Scientist: The target is the WWE domain of human DTX2, a probable E3 ubiquitin-protein ligase.

Target sequence: SLVQVYTSPAAVAVWEWQDGLGTWHPYSATVCSFIEQQFVQQKGQRFGLGSLAHSIPLGQADPSLAPYIIDLPSWTQFRQDTGTMRAVRR

Starting minibinder: MTEDEFDRKMHRILKREAEQLKNGKISARELYRRVMRRKAKMDERQRKKLLIMLKFLLRAVGIDFSDFMREGRQ

Colleague: Every complex here is modelled, so structures and binding outcomes alike are predictions rather than measurements.

Scientist: The first binder mutant has H to F at position 11, R to A at position 59 and A to G at position 60. What happens?

Colleague: H11, in helix 1, hydrogen-bonds to the backbone of target Q80 and lies against D81, T82 and G83. In helix 3, R59 grazes target S55 and A60 has no lasting contact. Computed binding probably goes down, so the start remains the running best. F11 trades the hydrogen bond for contact with target F78, while binder D7 loses its bond to the backbone of target M85.

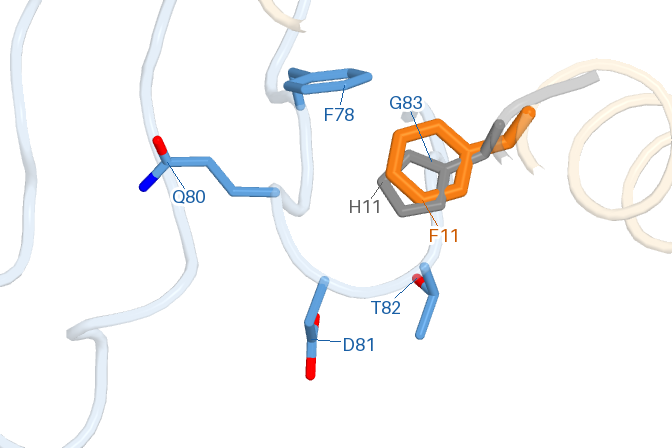
H to F at position 11 beside target F78 and Q80 to G83, with the old side chain gray, the new one orange and target residues blue. These views use one predicted model apiece and draw its polar contacts as dashes; the discussion ignores those that don't recur across predictions.

Scientist: And just H to F at position 11 with R to A at position 59?

Colleague: With those same contacts at stake, computed binding holds level and the start stays. F11 again reaches target F78, and A59 rests on target L52. The previous mutant differs only by G60, so glycine may have cost something by loosening helix 3.

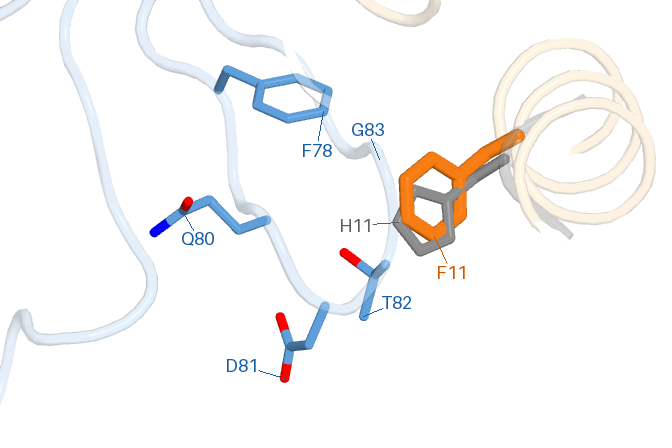
H to F at position 11, with target F78 and Q80 to G83.

Scientist: What about D to T at position 7 and H to T at position 11?

Colleague: Both original helix 1 residues hydrogen-bond to the target backbone, D7 at M85 and H11 at Q80. Computed binding falls sharply, and the binder cannot be placed reliably. Short, branched threonines may suit neither the helix nor these contacts, but their effects cannot be separated.

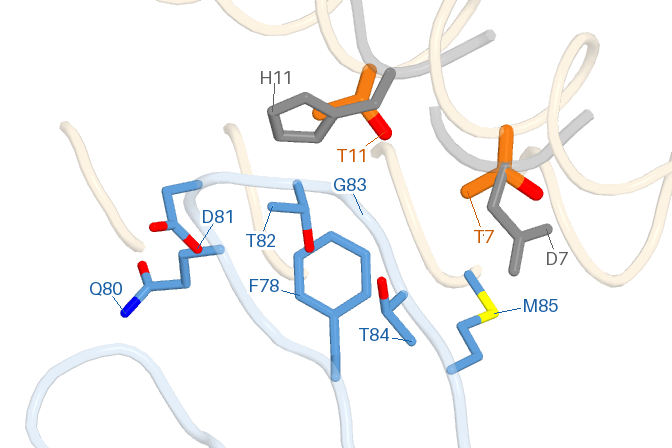
D to T at position 7 and H to T at position 11, near target F78 and Q80 to M85.

Scientist: Suppose we take H to I at position 11 and K to F at position 49.

Colleague: H11 sits on the target's loop from Q80 to T82, and K49, in helix 3, leans on target M85. There is a large drop in computed binding. The binder's placement is too uncertain for contacts to explain it, and either substitution could be responsible.

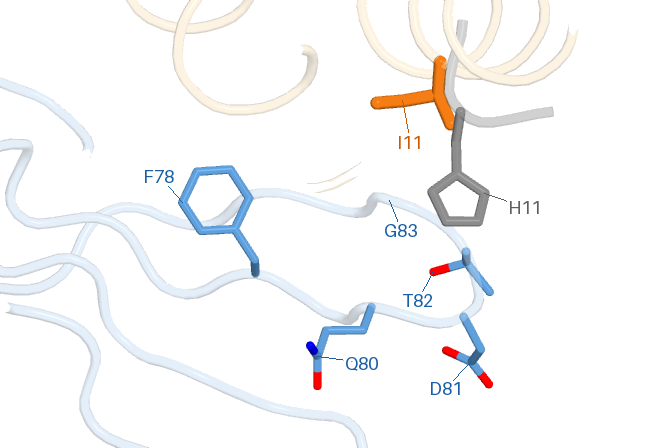
H to I at position 11, beside target F78 and Q80 to G83.

Scientist: How do K to R at position 49 and F to L at position 65 fare?

Colleague: K49 touches target M85, while F65, in helix 4, has no regular partner on the target. Computed binding goes up, and this becomes the running best. R49 keeps the M85 contact and adds a hydrogen bond to its backbone, and binder D7 gains target G83. Arginine's longer reach and extra donors plausibly help, though L65, still off the interface, could contribute through the fold.

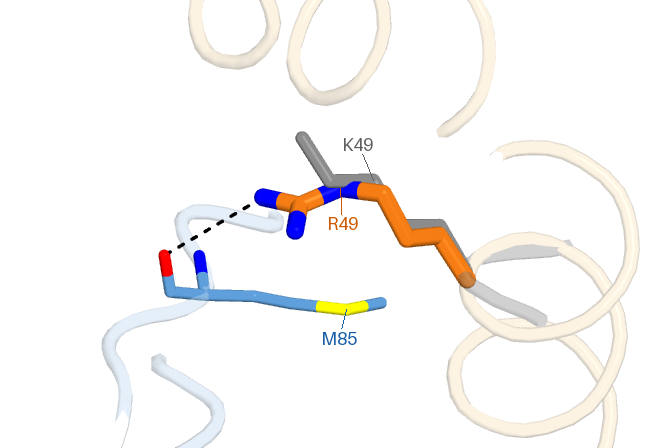
K to R at position 49, with target M85.

Scientist: On that background, what of L to I at position 51 and L to Y at position 57?

Colleague: Neither helix 3 leucine consistently touches the target. Computed binding goes down steeply. Y57 reaches target F78, but binder F56 loses target S55, H11 shifts its backbone bond from target Q80 to D81, and R49 nears the similarly charged target R86. The leucines may support the helical packing that positions the interface.

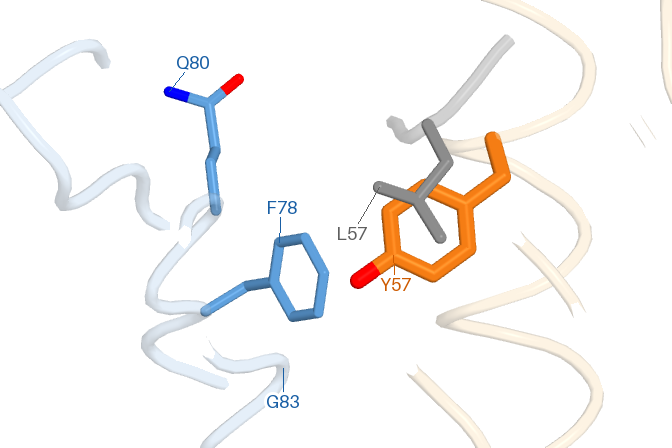
L to Y at position 57, near target F78, Q80 and G83.

Scientist: What comes of M to I at position 53 and R to Y at position 59?

Colleague: M53, in helix 3, covers target F78, G83 and M85, while R59 has no stable contact here. Computed binding is essentially unchanged, so neither is kept. I53 retains only M85, and R49 loses its backbone bond, but Y59 spreads over target G50, S51 and L52. Gains and losses may cancel.

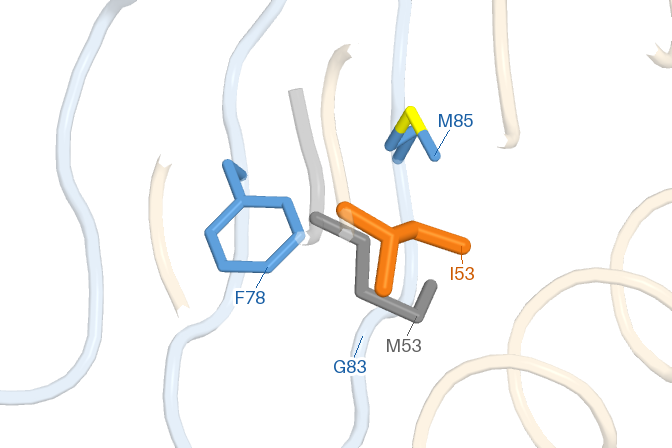
M to I at position 53, with target F78, G83 and M85.

Scientist: And D to H at position 7 with L to D at position 57?

Colleague: D7 touches target G83 and T84 and bonds to the M85 backbone, whereas L57 stays off the interface. This mutant sends computed binding far down. H7 merely rests on target M85, D57 skims target F78, and binder H11, R49 and M53 all lose contacts. Both mutants replacing L57 fare badly, which suggests a structural role, although neither isolates it.

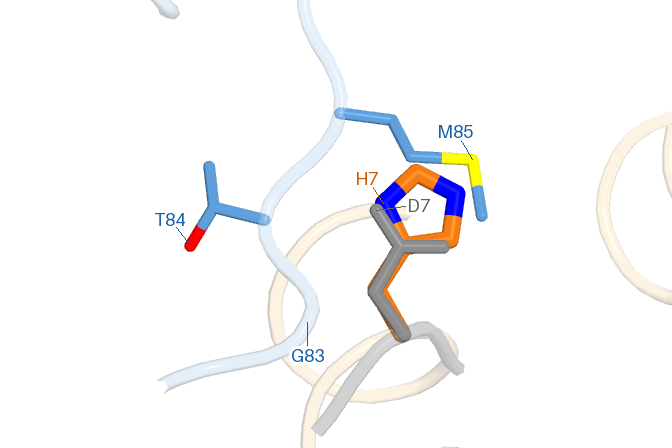
D to H at position 7, beside target G83, T84 and M85.

Scientist: What follows from D to S at position 43 and F to Y at position 56?

Colleague: D43 is in a binder loop with no persistent target contact. F56, in helix 3, nestles against target strand residues S55, I69, D71 and F78. Computed binding rises, and both substitutions enter the running best. Y56 preserves the ring's contacts and adds a hydrogen bond to D71. A hydroxyl meeting a carboxylate is an appealing explanation, but S43 may also matter.

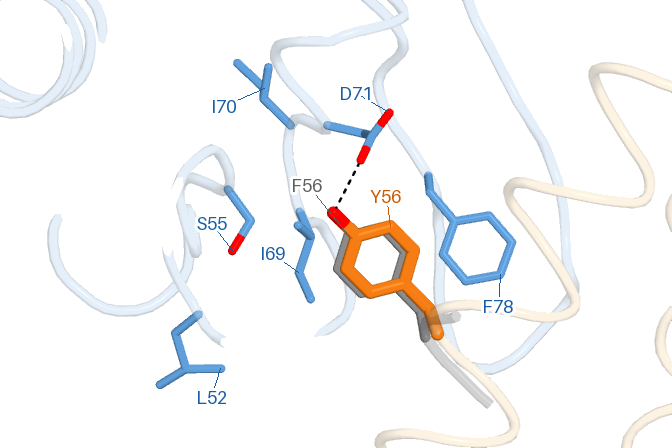
F to Y at position 56, among target S55, I69, D71 and F78.

Scientist: How about M to S at position 53 with Y to F at position 56?

Colleague: M53 lies on target F78, G83 and M85, and Y56 bonds to target D71. Computed binding barely moves, leaving the running best in place. S53 only brushes methionine's former partners, and F56 keeps the ring contacts without the bond. Apparently neither the long side chain nor the tyrosine hydroxyl is essential.

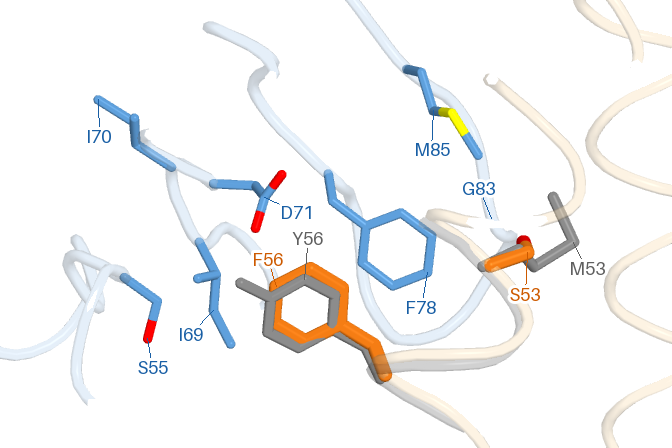
M to S at position 53 and Y to F at position 56, with target S55, I69, D71, F78, G83 and M85.

Scientist: Take D to Y at position 4, R to Q at position 8 and Y to F at position 56.

Colleague: In helix 1, D4 forms a salt bridge with target R86, and R8 grazes target T82. Y56 has its bond to target D71. Computed binding drops a long way. Y4 and Q8 make only faint contacts, and D7 loses its bond to target M85. Since F56 is tolerated in the previous mutant, I suspect the lost salt bridge.

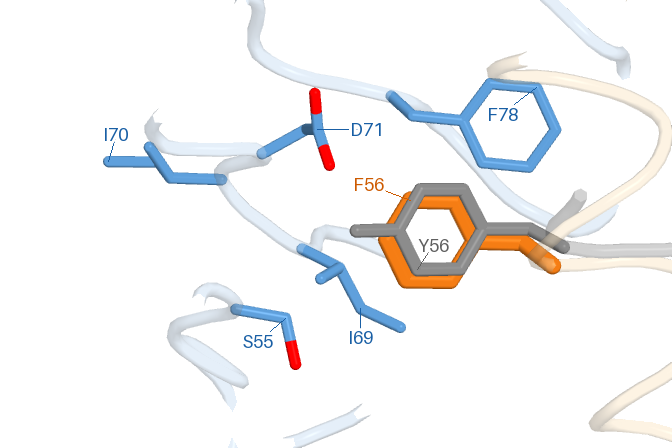
Y to F at position 56, near target S55, I69, D71 and F78.

Scientist: What happens with H to F at position 11, M to S at position 53 and S to D at position 66?

Colleague: H11 holds the target's Q80 loop, M53 covers target F78, G83 and M85, and S66, in helix 4, has no settled contact. Computed binding edges up, making this the running best. F11 spans target F78 and Q80 to G83, S53 touches F78, and D66 just reaches target L52. Binder I52 also gains F78, while D7 loses its backbone bond. The small serine may make room for the phenylalanine, though that pairing is not isolated.

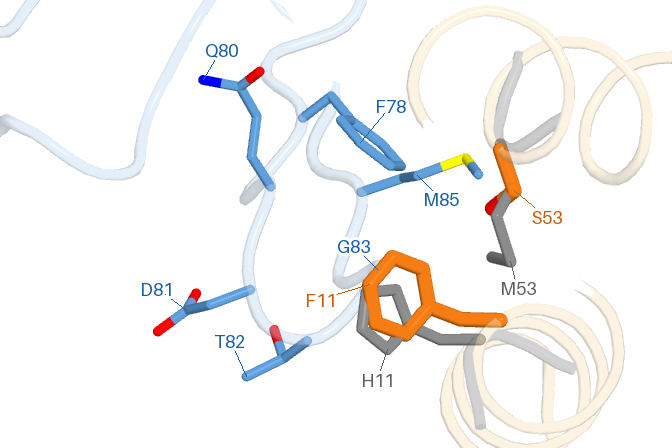
H to F at position 11 and M to S at position 53, with target F78, Q80 to G83 and M85.

Scientist: And D to N at position 7 with R to A at position 59?

Colleague: D7 now rests on target M85, and R59 hydrogen-bonds to target S55. Computed binding stays about where it is, and neither is adopted. N7 hardly meets M85, while A59 and Y56 pick up target L52. The charge at position 7 and the S55 bond both seem dispensable here.

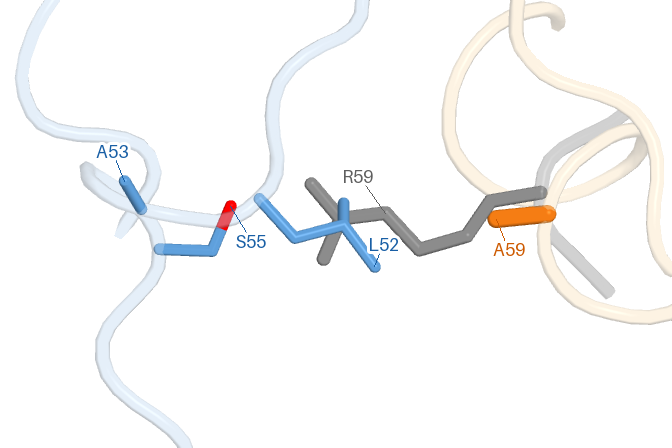
R to A at position 59, beside target L52, A53 and S55.

Scientist: What about R to E at position 8 and V to N at position 61?

Colleague: R8 brushes target T82, and V61, in helix 3, lacks a regular target contact. No real change appears in computed binding, so the running best stands. E8 hydrogen-bonds to target T84, and binder D64 to the backbone of target S51. Such bonds may only repay the cost of displacing water.

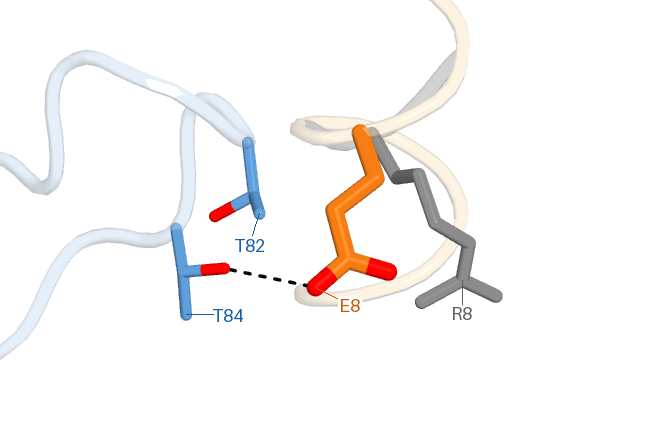
R to E at position 8, with target T82 and T84.

Scientist: How do K to T at position 55 and D to W at position 66 compare?

Colleague: K55, in helix 3, makes a salt bridge with target D71, and D66 lightly touches target L52. Computed binding goes down heavily. T55 settles on L52 and W66 on target G50, and new hydrogen bonds form elsewhere. Losing the charge pair probably outweighs those gains, though the bulky tryptophan could share the blame.

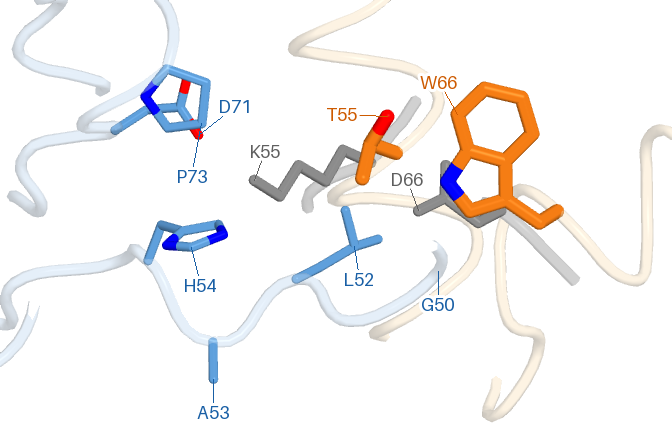
K to T at position 55 and D to W at position 66, near target G50, L52 and D71.

Scientist: Suppose we combine D to Y at position 4 with I to F at position 52.

Colleague: D4 pairs with target R86, and I52, in helix 3, fits against target S74, T76, F78 and M85. The fall in computed binding is large. Yet Y4 hydrogen-bonds to target G20 and R86, and F52 keeps isoleucine's partners while adding target D71. These contacts may not replace the salt bridge, or the larger ring may crowd its neighbours.

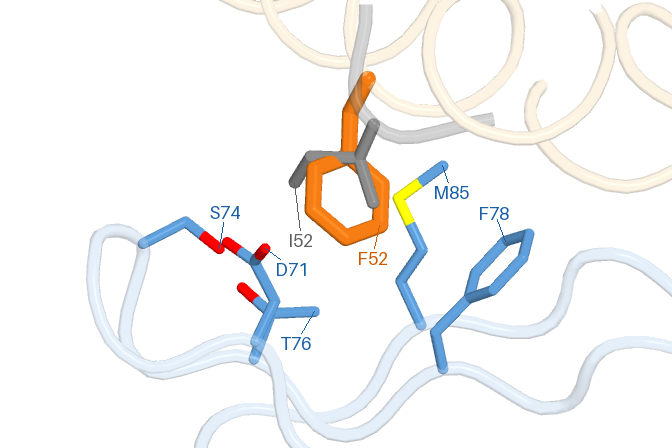
I to F at position 52, among target D71, S74, T76, F78 and M85.

Scientist: What of Q to E at position 20, Y to F at position 56 and R to E at position 59?

Colleague: Q20, in helix 1, is off the interface, while Y56 bonds to target D71 and R59 to target S55. Computed binding is much the same, and nothing carries forward. Both bonds disappear, but F56 keeps the ring contacts and E59 meets target L52. The ring again seems to be what matters most at position 56.

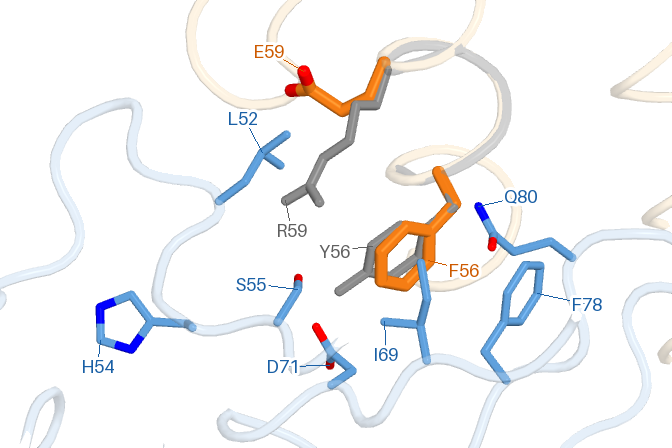
Y to F at position 56 and R to E at position 59, with target L52, S55, I69, D71 and F78.

Scientist: And D to F at position 4 with D to L at position 7?

Colleague: D4 bridges to target R86, and D7 lies against target M85. Computed binding goes down. F4 only skims target T84, and L7 finds no lasting partner. Every mutant replacing D4 loses ground, which points to its charge, although other substitutions always accompany it.

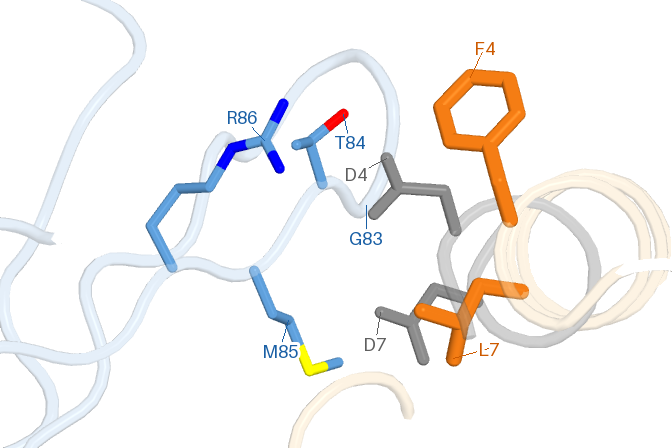
D to F at position 4 and D to L at position 7, beside target G83 to R86.

Scientist: Which design is best overall?

Colleague: The one carrying F11, S43, R49, S53, Y56, L65 and D66. Its computed binding is far above the start's, and its interface is confidently predicted.

Its sequence: MTEDEFDRKMFRILKREAEQLKNGKISARELYRRVMRRKAKMSERQRKRLLISLKYLLRAVGIDLDDFMREGRQ

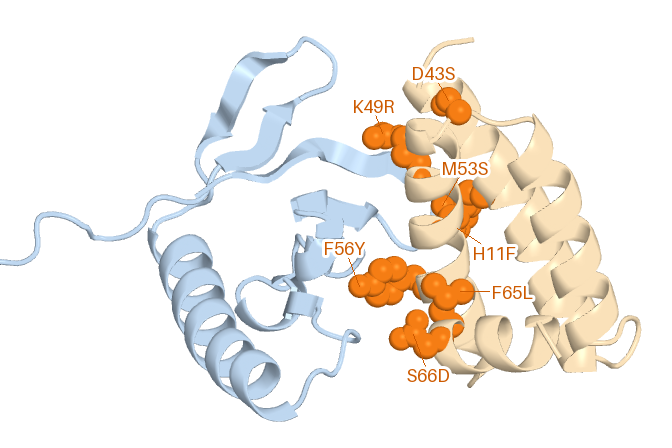
The whole final complex, with the target pale blue, the binder pale orange and side chains that differ from the start as orange spheres.

Scientist: So what does this target want from a binder?

Colleague: The predictions favor two charge pairs, binder D4 with target R86 and binder K55 with target D71, around a nonpolar patch at target F78 and M85. On the binder, they favor isoleucine at 52, tyrosine or phenylalanine at 56, arginine at 49, and a ring at 11, either histidine or phenylalanine, the latter perhaps with a small residue at 53. Position 59 accepts varied side chains.

They argue against trading either salt bridge for more contact, putting branched threonine or isoleucine at 11, replacing L57 and, tentatively, placing glycine at 60. Because the substitutions come in groups, these preferences remain inferences.